# Reading a nanobody interface against a DUF2958 protein

The starting design is a 113-residue nanobody (VHH), modelled against strands, a short helix and neighbouring loops of a DUF2958 domain-containing protein from Anaerolineae. Every verdict on binding here comes from computation, as does every structure; nothing is measured.

Target sequence: MDMLAQVKFFTPDSNWTWYATKFDGQDIFFGLVAGLEVELGYFSLSELQEVRGPWGLPIERDLHFEPQTLRVLIKKHKHERLRQISCSKLKMK

Starting nanobody: DVQLQASGGGSVQAGGSLRLSCVASQNISSSSITGWYRQVPGSQRERVALIIGSLTQYAGSVEGRFTISRDNAKNSIYLQMNNLKPEDSAVYYCRATRRGTYWGQGTQVTVSS

Here is the predicted structure of the unmutated complex.
Amino acid sequence: MDMLAQVKFFTPDSNWTWYATKFDGQDIFFGLVAGLEVELGYFSLSELQEVRGPWGLPIERDLHFEPQTLRVLIKKHKHERLRQISCSKLKMK
Amino acid sequence: DVQLQASGGGSVQAGGSLRLSCVASQNISSSSITGWYRQVPGSQRERVALIIGSLTQYAGSVEGRFTISRDNAKNSIYLQMNNLKPEDSAVYYCRATRRGTYWGQGTQVTVSS
Repeated sequence: MDMLAQVKFFTPDSNWTWYATKFDGQDIFFGLVAGLEVELGYFSLSELQEVRGPWGLPIERDLHFEPQTLRVLIKKHKHERLRQISCSKLKMK
Repeated sequence: DVQLQASGGGSVQAGGSLRLSCVASQNISSSSITGWYRQVPGSQRERVALIIGSLTQYAGSVEGRFTISRDNAKNSIYLQMNNLKPEDSAVYYCRATRRGTYWGQGTQVTVSS
């Protein structure tokens, strides 16, 4: 994965993150989605603009995001996901 | 590159229930946003419900009465409509995103008083 993510969107009141590497000039991004899973895929700008989190907050663009390769971002989120699963299992006891 | 098949519409009396289904011809990422929209002739298509993972959003006019859900194993999106009102009468369309934005063919819901 040598593609460079240039834009990051996130839910301020939840744990979803989108990283975009391509945009079709109209509505469709391609990139990485870190939510229930960590996956490459397409996502819509117009749909992102309509999404609200559990406290009613809109999705925001991270203005301080520095471009990063999808390979690094995938690794980061998969490791963080494994740590969160381990933590949640311990807390449930 | 995906076809969406909407079904489950019909005619019911006010207060009734219907469940809409939308089946995709190919896998849609579990991380994608999907939803239901509706349109009355002469009006613009309006959002009814969106779902992404466990996050849901509803139009104010349907909140508390409609429930959107998704079964990724069946490539299906559902809309459970309870306590239906005449103003809910419309053609309902499902929407999903893959390499583009794709719409179902629509399913008519008619609610009589």

Numbering runs sequentially along each chain rather than following an antibody scheme. In the binder's CDR1, Ser29, Ser30 and Ser31 hydrogen-bond to target Glu39, while Ile33 rests on target Glu47, Leu48 and Val51. CDR2 lies over target Trp16 and Trp18 and reaches Glu50, which the binder's framework also engages. In CDR3, Arg95 forms salt bridges with target Asp27 and Glu47, and Thr97 and Arg99 lean on target Tyr42.

Each step makes mutations in the parent sequence, the best nanobody so far, and is compared with it.

## Step 1: Ile33Phe, Leu55Ile and Arg98Ser

Do these mutations weaken or strengthen the binder's predicted grip on the target? They strengthen it, and this variant becomes the parent sequence.

Phe33 keeps isoleucine's contacts with target Glu47, Leu48 and Val51 and extends to Trp18 and Phe43. A larger nonpolar ring plausibly suits this aromatic patch, though its contribution is not isolated. Ile55 stays on target Trp16 but leaves Ser14, and position 98 remains peripheral. The gain comes despite binder Tyr37 and Leu50 losing target Glu50, and binder Ile52 losing Trp18.

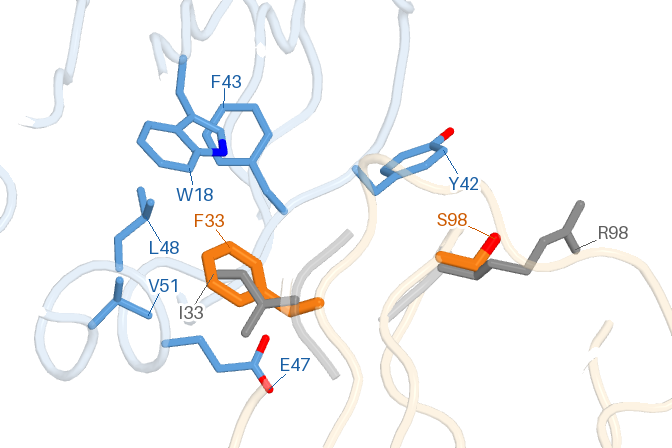
Ile33Phe and Arg98Ser near target Trp18, Tyr42, Phe43 and Val51, with old side chains gray, new ones orange and target residues blue. Here and below, any dashes link polar atoms that lie close in one sampled model; only those that persist from model to model count as bonds in the text.

## Step 2: Arg95Leu and Arg99Met

Does this variant hold the target more tightly in the model? Seemingly not; its grip loosens greatly, and the parent sequence stays.

No reliable complex is predicted, so only the old contacts offer clues. Binder Arg95 pairs with target Asp27 and Glu47, while Arg99 simply rests on Tyr42. Leucine cannot form salt bridges, making position 95 the likelier cause.

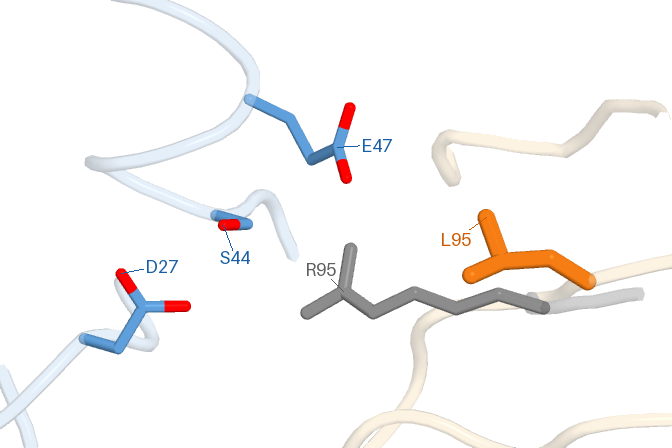
Arg95Leu beside target Asp27, Ser44 and Glu47.

## Step 3: Ser29Asn, Phe33Tyr and Ile55Tyr

Is predicted binding increased, decreased or unchanged by these mutations? Decreased, so they are dropped.

Asn29 keeps the hydrogen bond to target Glu39 and adds one to the Leu40 backbone. Tyr33, however, retains only Glu47 of phenylalanine's partners, perhaps because its hydroxyl fits the nonpolar patch poorly. Tyr55 leaves target Trp16 for Arg52 and Gly53, and binder Arg95 loses its salt bridge to Asp27.

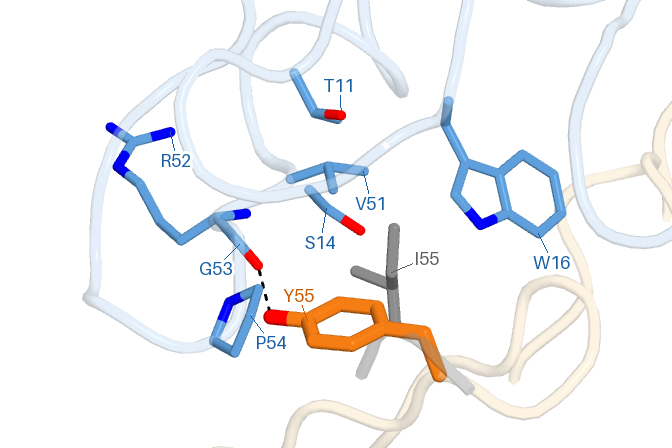
Ile55Tyr among target Trp16, Arg52 and Gly53.

## Step 4: Phe33His, Arg95Thr and Thr101Leu

Does this variant show enhanced predicted affinity over the parent sequence? No, it is sharply diminished, and the variant is set aside.

The model finds no dependable placement. Histidine is more polar than the phenylalanine covering target Trp18, Phe43 and Leu48, and threonine lacks the charge and reach to pair with Asp27 and Glu47. Either change could be responsible. Binder Thr101 only grazes target Ile28 in the parent.

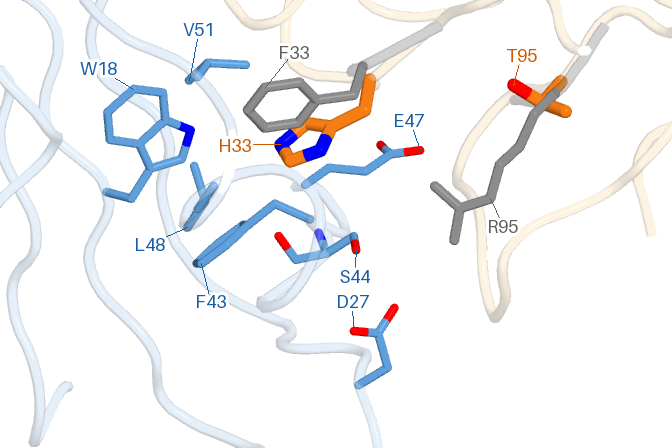
Phe33His and Arg95Thr near target Trp18, Asp27, Phe43 and Glu47.

## Step 5: Ser32His, Phe33Pro and Ile55Leu

What do these mutations do to complex formation? It is predicted to be strongly disfavoured, and none is kept.

The binder's position becomes uncertain. Proline removes the ring that spans target Trp18, Phe43 and Val51 and may distort CDR1. His32 adds bulk where serine hardly meets target Tyr42. Leu55 is a less likely culprit, since it sits on target Trp16 in the starting design.

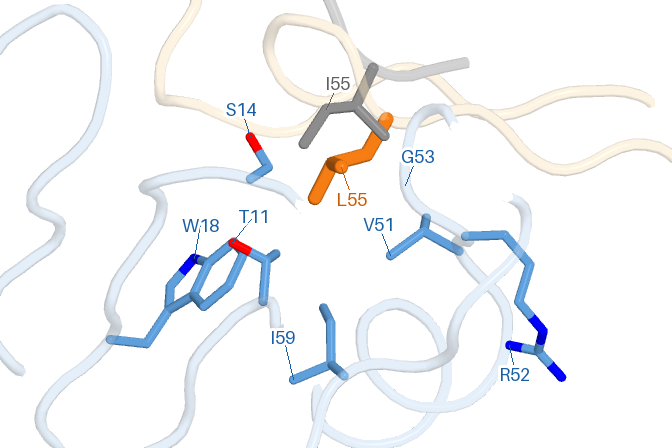
Ile55Leu near target Thr11, Trp18, Val51 and Arg52.

## Step 6: Ser29Gly and Arg99Ser

Do these mutations strengthen the binder's computed hold? No, it stays roughly where it is, and the parent sequence stands.

Gly29 gives up the hydrogen bond to target Glu39, and Ser99 scarcely reaches Tyr42. Elsewhere, binder Ser31 gains packing on target Trp16, while Gln57 and Arg95 lose some. Neither replaced side chain appears essential, which points further toward Arg95 as the important loss in step 2.

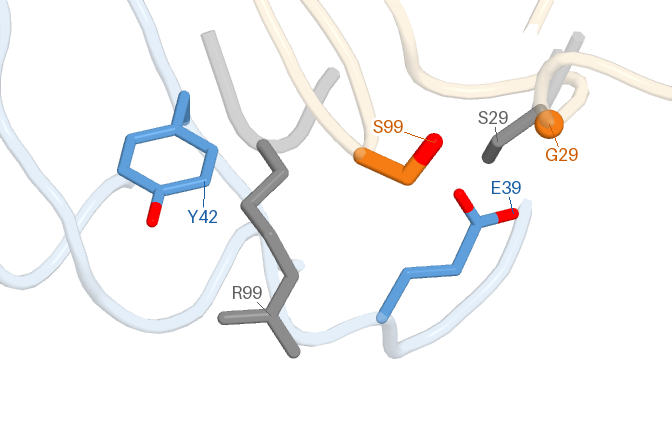
Ser29Gly and Arg99Ser by target Glu39 and Tyr42, with the old binder overlaid on the new pose.

## Step 7: Ser29Pro and Ile55Thr

Is the modelled grip weakened or strengthened by this pair? Weakened, so the pair is discarded.

Pro29 makes no lasting contact in place of serine's bond to target Glu39, although binder Ser31 engages that glutamate more closely. The smaller, more polar Thr55 only brushes target Trp16, and binder Arg95 loses Asp27. Because glycine is tolerated at 29, the missing serine bond alone seems an unlikely explanation.

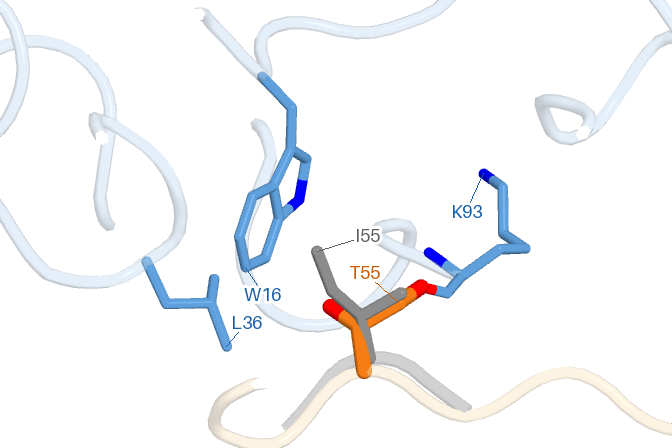
Ile55Thr near target Trp16 and Leu36, with the old binder overlaid on the new pose.

## Step 8: Ser31Arg, Thr97Asn and Arg99Ile

Is this variant predicted to cling more tightly? Seemingly not; its grip is far looser, and the parent sequence remains.

No trustworthy pose emerges. In the parent, Ser31 touches target Val33 and bonds to Glu39, a spot where arginine may be too long despite its complementary charge. Thr97 packs against target Phe43 and bonds to Glu47, a dual role asparagine may not reproduce. Ile99 replaces a contact with Tyr42 that already looks dispensable.

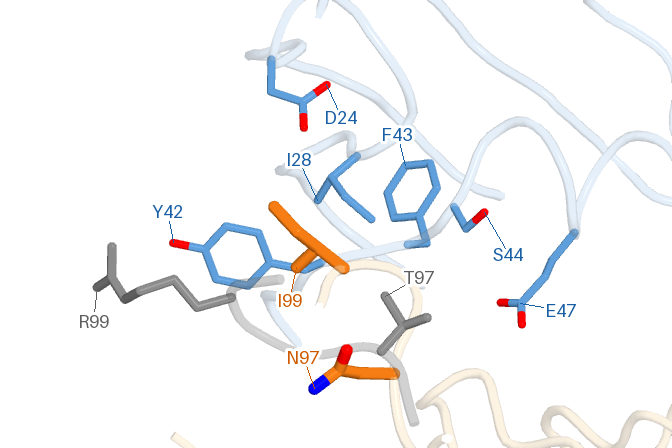
Thr97Asn and Arg99Ile near target Tyr42, Phe43 and Glu47, with the variant overlaid on the earlier design's pose.

## Step 9: Ser32Gly, Phe33Tyr and Arg95Val

How should the effect on predicted binding be classed: increased, decreased or unchanged? Greatly decreased, and nothing carries forward.

The complex cannot be placed with confidence. Tyr33 still allows a pose in step 3, so suspicion falls on Val95, which cannot pair with target Asp27 and Glu47. Gly32 replaces a serine with little target contact but could also loosen the loop.

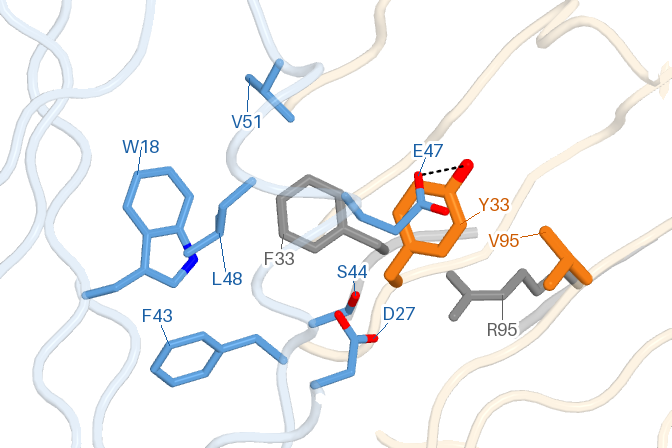
Phe33Tyr and Arg95Val near target Trp18, Asp27, Phe43 and Glu47.

## Step 10: Gly53Met, Ile55Ala and Gln57Arg

Is computed affinity enhanced relative to the parent sequence? No, it is comparable, and the parent is retained.

Where glycine offers almost nothing, Met53 spreads across target Trp16, Val33 and the Gly35 to Glu37 loop. Meanwhile, Ala55 largely withdraws from Trp16, Arg57 loses glutamine's hold on target Arg52, and binder Ser31 loses its bond to Glu39. New packing may offset these losses.

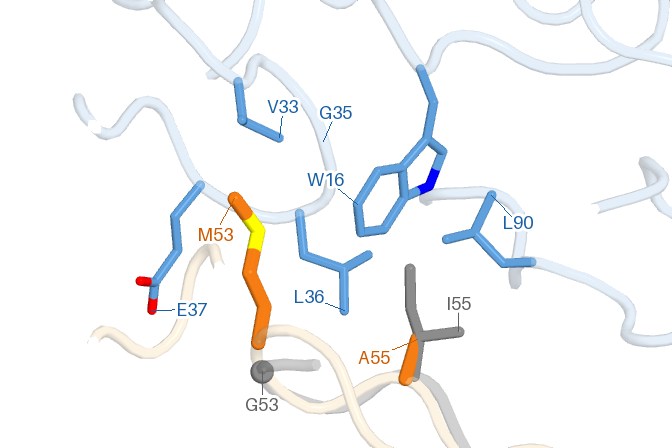
Gly53Met and Ile55Ala by target Trp16, Val33 and Leu36, with the old binder overlaid on the new pose.

## Step 11: Ser29Lys and Arg99Asn

What outcome is expected for complex formation? It is predicted to be essentially unaffected, so the parent sequence stays.

Lys29 trades serine's hydrogen bond to target Glu39 for packing there and a bond to the Leu40 backbone, with no salt bridge appearing. Asn99 rests on target Tyr42 as arginine does. Both binder positions again look permissive.

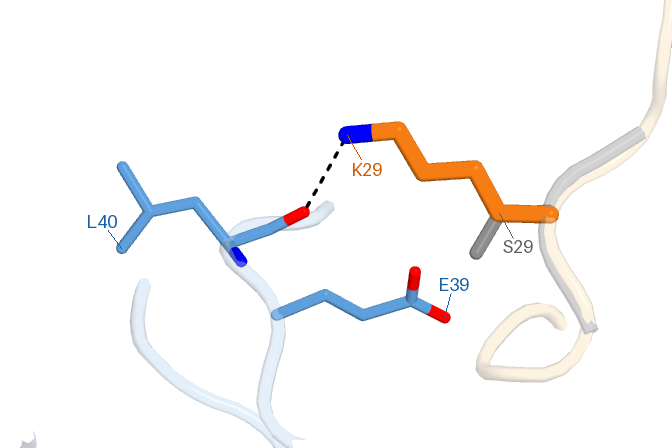
Ser29Lys beside target Glu39 and Leu40.

## Step 12: Ser31Leu, Gln57Asp and Ser98Ala

Do these mutations strengthen predicted binding? No, it gets weaker, and they are not kept.

Leu31 packs more widely than serine, on target Trp16, Val33, Glu37 and Glu39, but its side chain cannot hydrogen-bond. Binder Ser30 also loses its bond to Glu39. Asp57 keeps the bond to the target Arg52 backbone while bringing negative charge near an acidic helix, and Ala98 stays peripheral. Extra packing apparently fails to repay the polar costs.

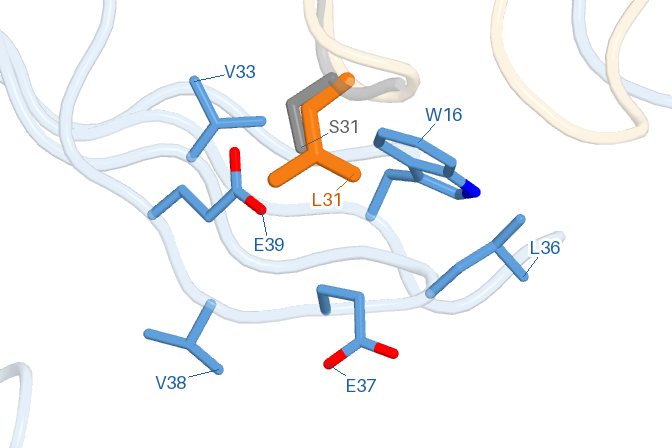
Ser31Leu among target Trp16, Val33, Glu37 and Glu39.

## Step 13: Phe33Arg and Leu50Gln

Does this pair weaken or strengthen the predicted grip? It weakens it severely, leaving the parent sequence in place.

The model settles on no convincing arrangement. In the parent, binder Phe33 and Leu50 both cover target Glu47 and Val51, with Phe33 extending to Trp18, Phe43 and Leu48. Charged and polar replacements probably suit this largely greasy surface poorly, even with a glutamate nearby.

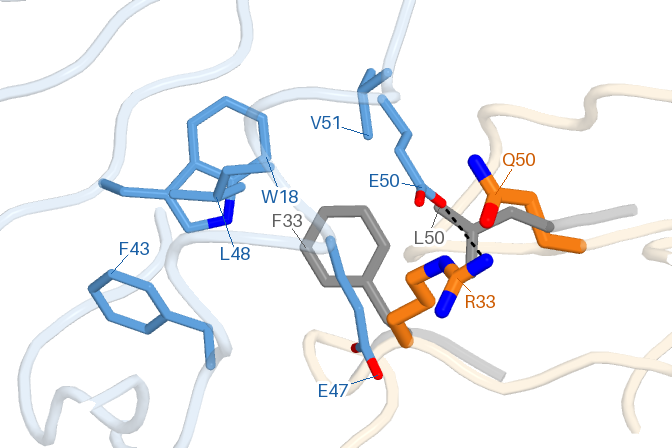
Phe33Arg and Leu50Gln near target Trp18, Phe43, Glu47 and Val51.

## Step 14: Ser31Asn and Ile55Met

Does this variant hold on more tightly in the prediction? Seemingly yes, by a wide margin, and it becomes the parent sequence.

In place of serine's bond to target Glu39, Asn31 hydrogen-bonds to the backbone of Val33, Leu36 and Glu37 and packs on Trp16. Its compact amide can both donate and accept, which suits exposed loop backbone. Flexible Met55 keeps target Trp16 and also reaches Thr11, Arg52 and Gly53. Both may contribute, outweighing losses that include binder Ser30's bond to Glu39.

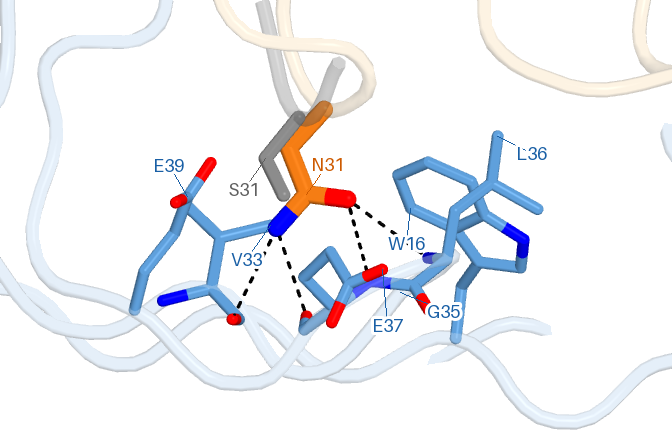
Ser31Asn against target Trp16, Val33, Leu36 and Glu37.

## Step 15: Asn31His and Ser98Val

Is modelled binding increased, decreased or unchanged? Decreased, and steeply, so the parent sequence stands.

His31 keeps similar packing and the bonds to the target Leu36 and Glu37 backbone, exchanging the Val33 bond for one to Glu39. Val98, like serine, hardly meets target Tyr42. These modest differences do not explain so large a drop.

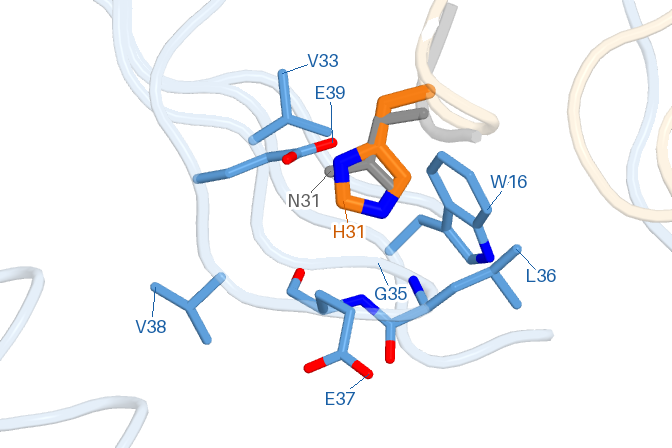
Asn31His beside target Val33, Leu36, Glu37 and Glu39.

## Step 16: Ser30Leu, Thr56Ile and Gln57Ser

Does this variant show enhanced predicted affinity? Yes, enhanced, and it becomes the parent sequence.

Leu30 extends serine's contact with target Leu36 to Glu37, plausibly giving the loop better nonpolar cover. Where glutamine only packs on target Glu50, the shorter Ser57 bonds to its backbone and touches Val51. Ile56 makes no consistent contact. Binder Phe33 also regains target Trp18, and Leu50 regains Glu50, so the benefit may be spread across the interface.

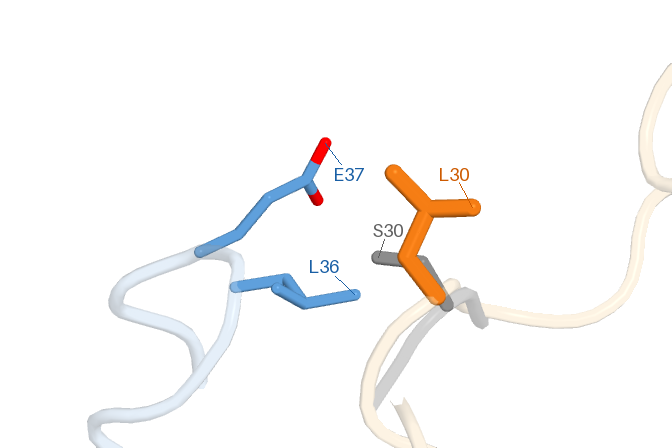
Ser30Leu beside target Leu36 and Glu37.

## Step 17: Asn31Ser, Phe33Ile and Met55Leu

How do these returns to the starting residues affect complex formation? It is predicted to be disfavoured, and they are dropped.

Ser31 recovers its bond to target Glu39 but forfeits asparagine's backbone bonds. Ile33 touches only target Glu47, leaving Trp18, Leu48 and Val51. Leu55 still packs broadly, including on target Thr11, Trp16 and Trp18, so positions 31 and 33 are the likelier sources of the decline.

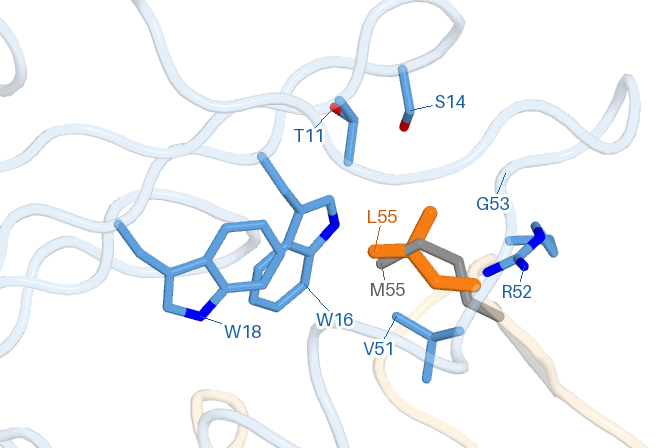
Met55Leu among target Thr11, Trp16, Trp18 and Arg52.

## Step 18: Leu50His, Gly53Arg and Thr101Asn

Do these mutations strengthen the computed hold on the target? No, it gets much weaker, and the parent sequence is kept.

His50 retains target Glu47 but loses leucine's packing on Glu50 and Val51. Arg53 reaches target Trp16 and Leu36, which glycine only skims, but brings a charge to nonpolar neighbours. Asn101, like threonine, stays marginal near target Ile28. Poorly matched polarity at 50 or 53 is a plausible cause.

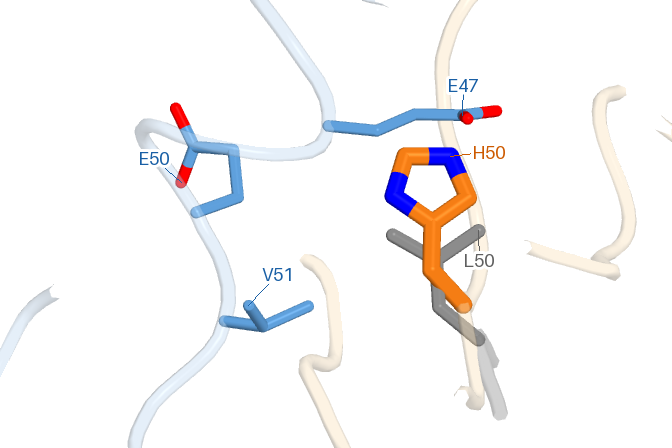
Leu50His beside target Glu47, Glu50 and Val51.

## What this target wants from a binder

The best design comes from step 16. It carries Ser30Leu, Ser31Asn, Ile33Phe, Leu55Met, Thr56Ile, Gln57Ser and Arg98Ser, and is predicted to bind far better than the start, with a confidently modelled interface.

Final nanobody: DVQLQASGGGSVQAGGSLRLSCVASQNISLNSFTGWYRQVPGSQRERVALIIGSMISYAGSVEGRFTISRDNAKNSIYLQMNNLKPEDSAVYYCRATSRGTYWGQGTQVTVSS

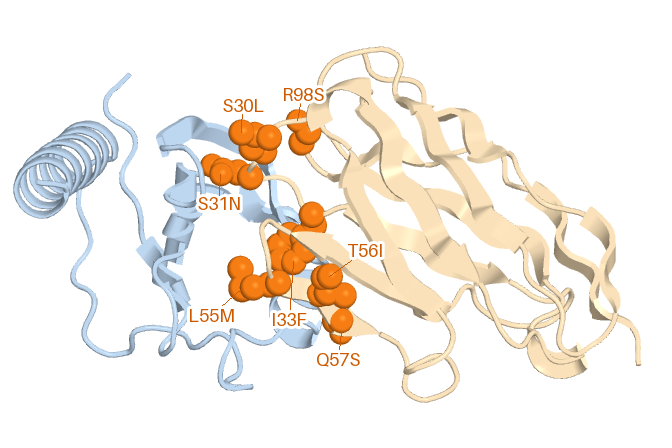
The final complex, with the target pale blue, the binder pale orange and side chains that differ from the start as orange spheres.

Because mutations always come in groups, each residue's role is an inference. The predictions favour a nonpolar centre: phenylalanine at binder position 33 over target Trp18, Leu48 and Val51, leucine at 50 beside it, and a flexible hydrophobic chain such as methionine at 55 on target Trp16.

Around that centre, they favour well-placed polar groups. Binder Asn31 bonds to the target backbone at Val33, Leu36 and Glu37, with Leu30 covering the same loop, and Ser57 bonds to the Glu50 backbone. Binder Arg95 pairs with target Asp27 and Glu47, and every variant lacking it loses a reliable pose. Framework Arg47, never mutated, pairs with target Glu50. Binder positions 29 and 99 tolerate several side chains.

The predictions argue against removing the charge at binder position 95, putting polar residues at 33 or 50 or proline at 33, and using arginine, leucine or histidine at 31. They favour matching each side chain's chemistry to its patch over simply adding contact.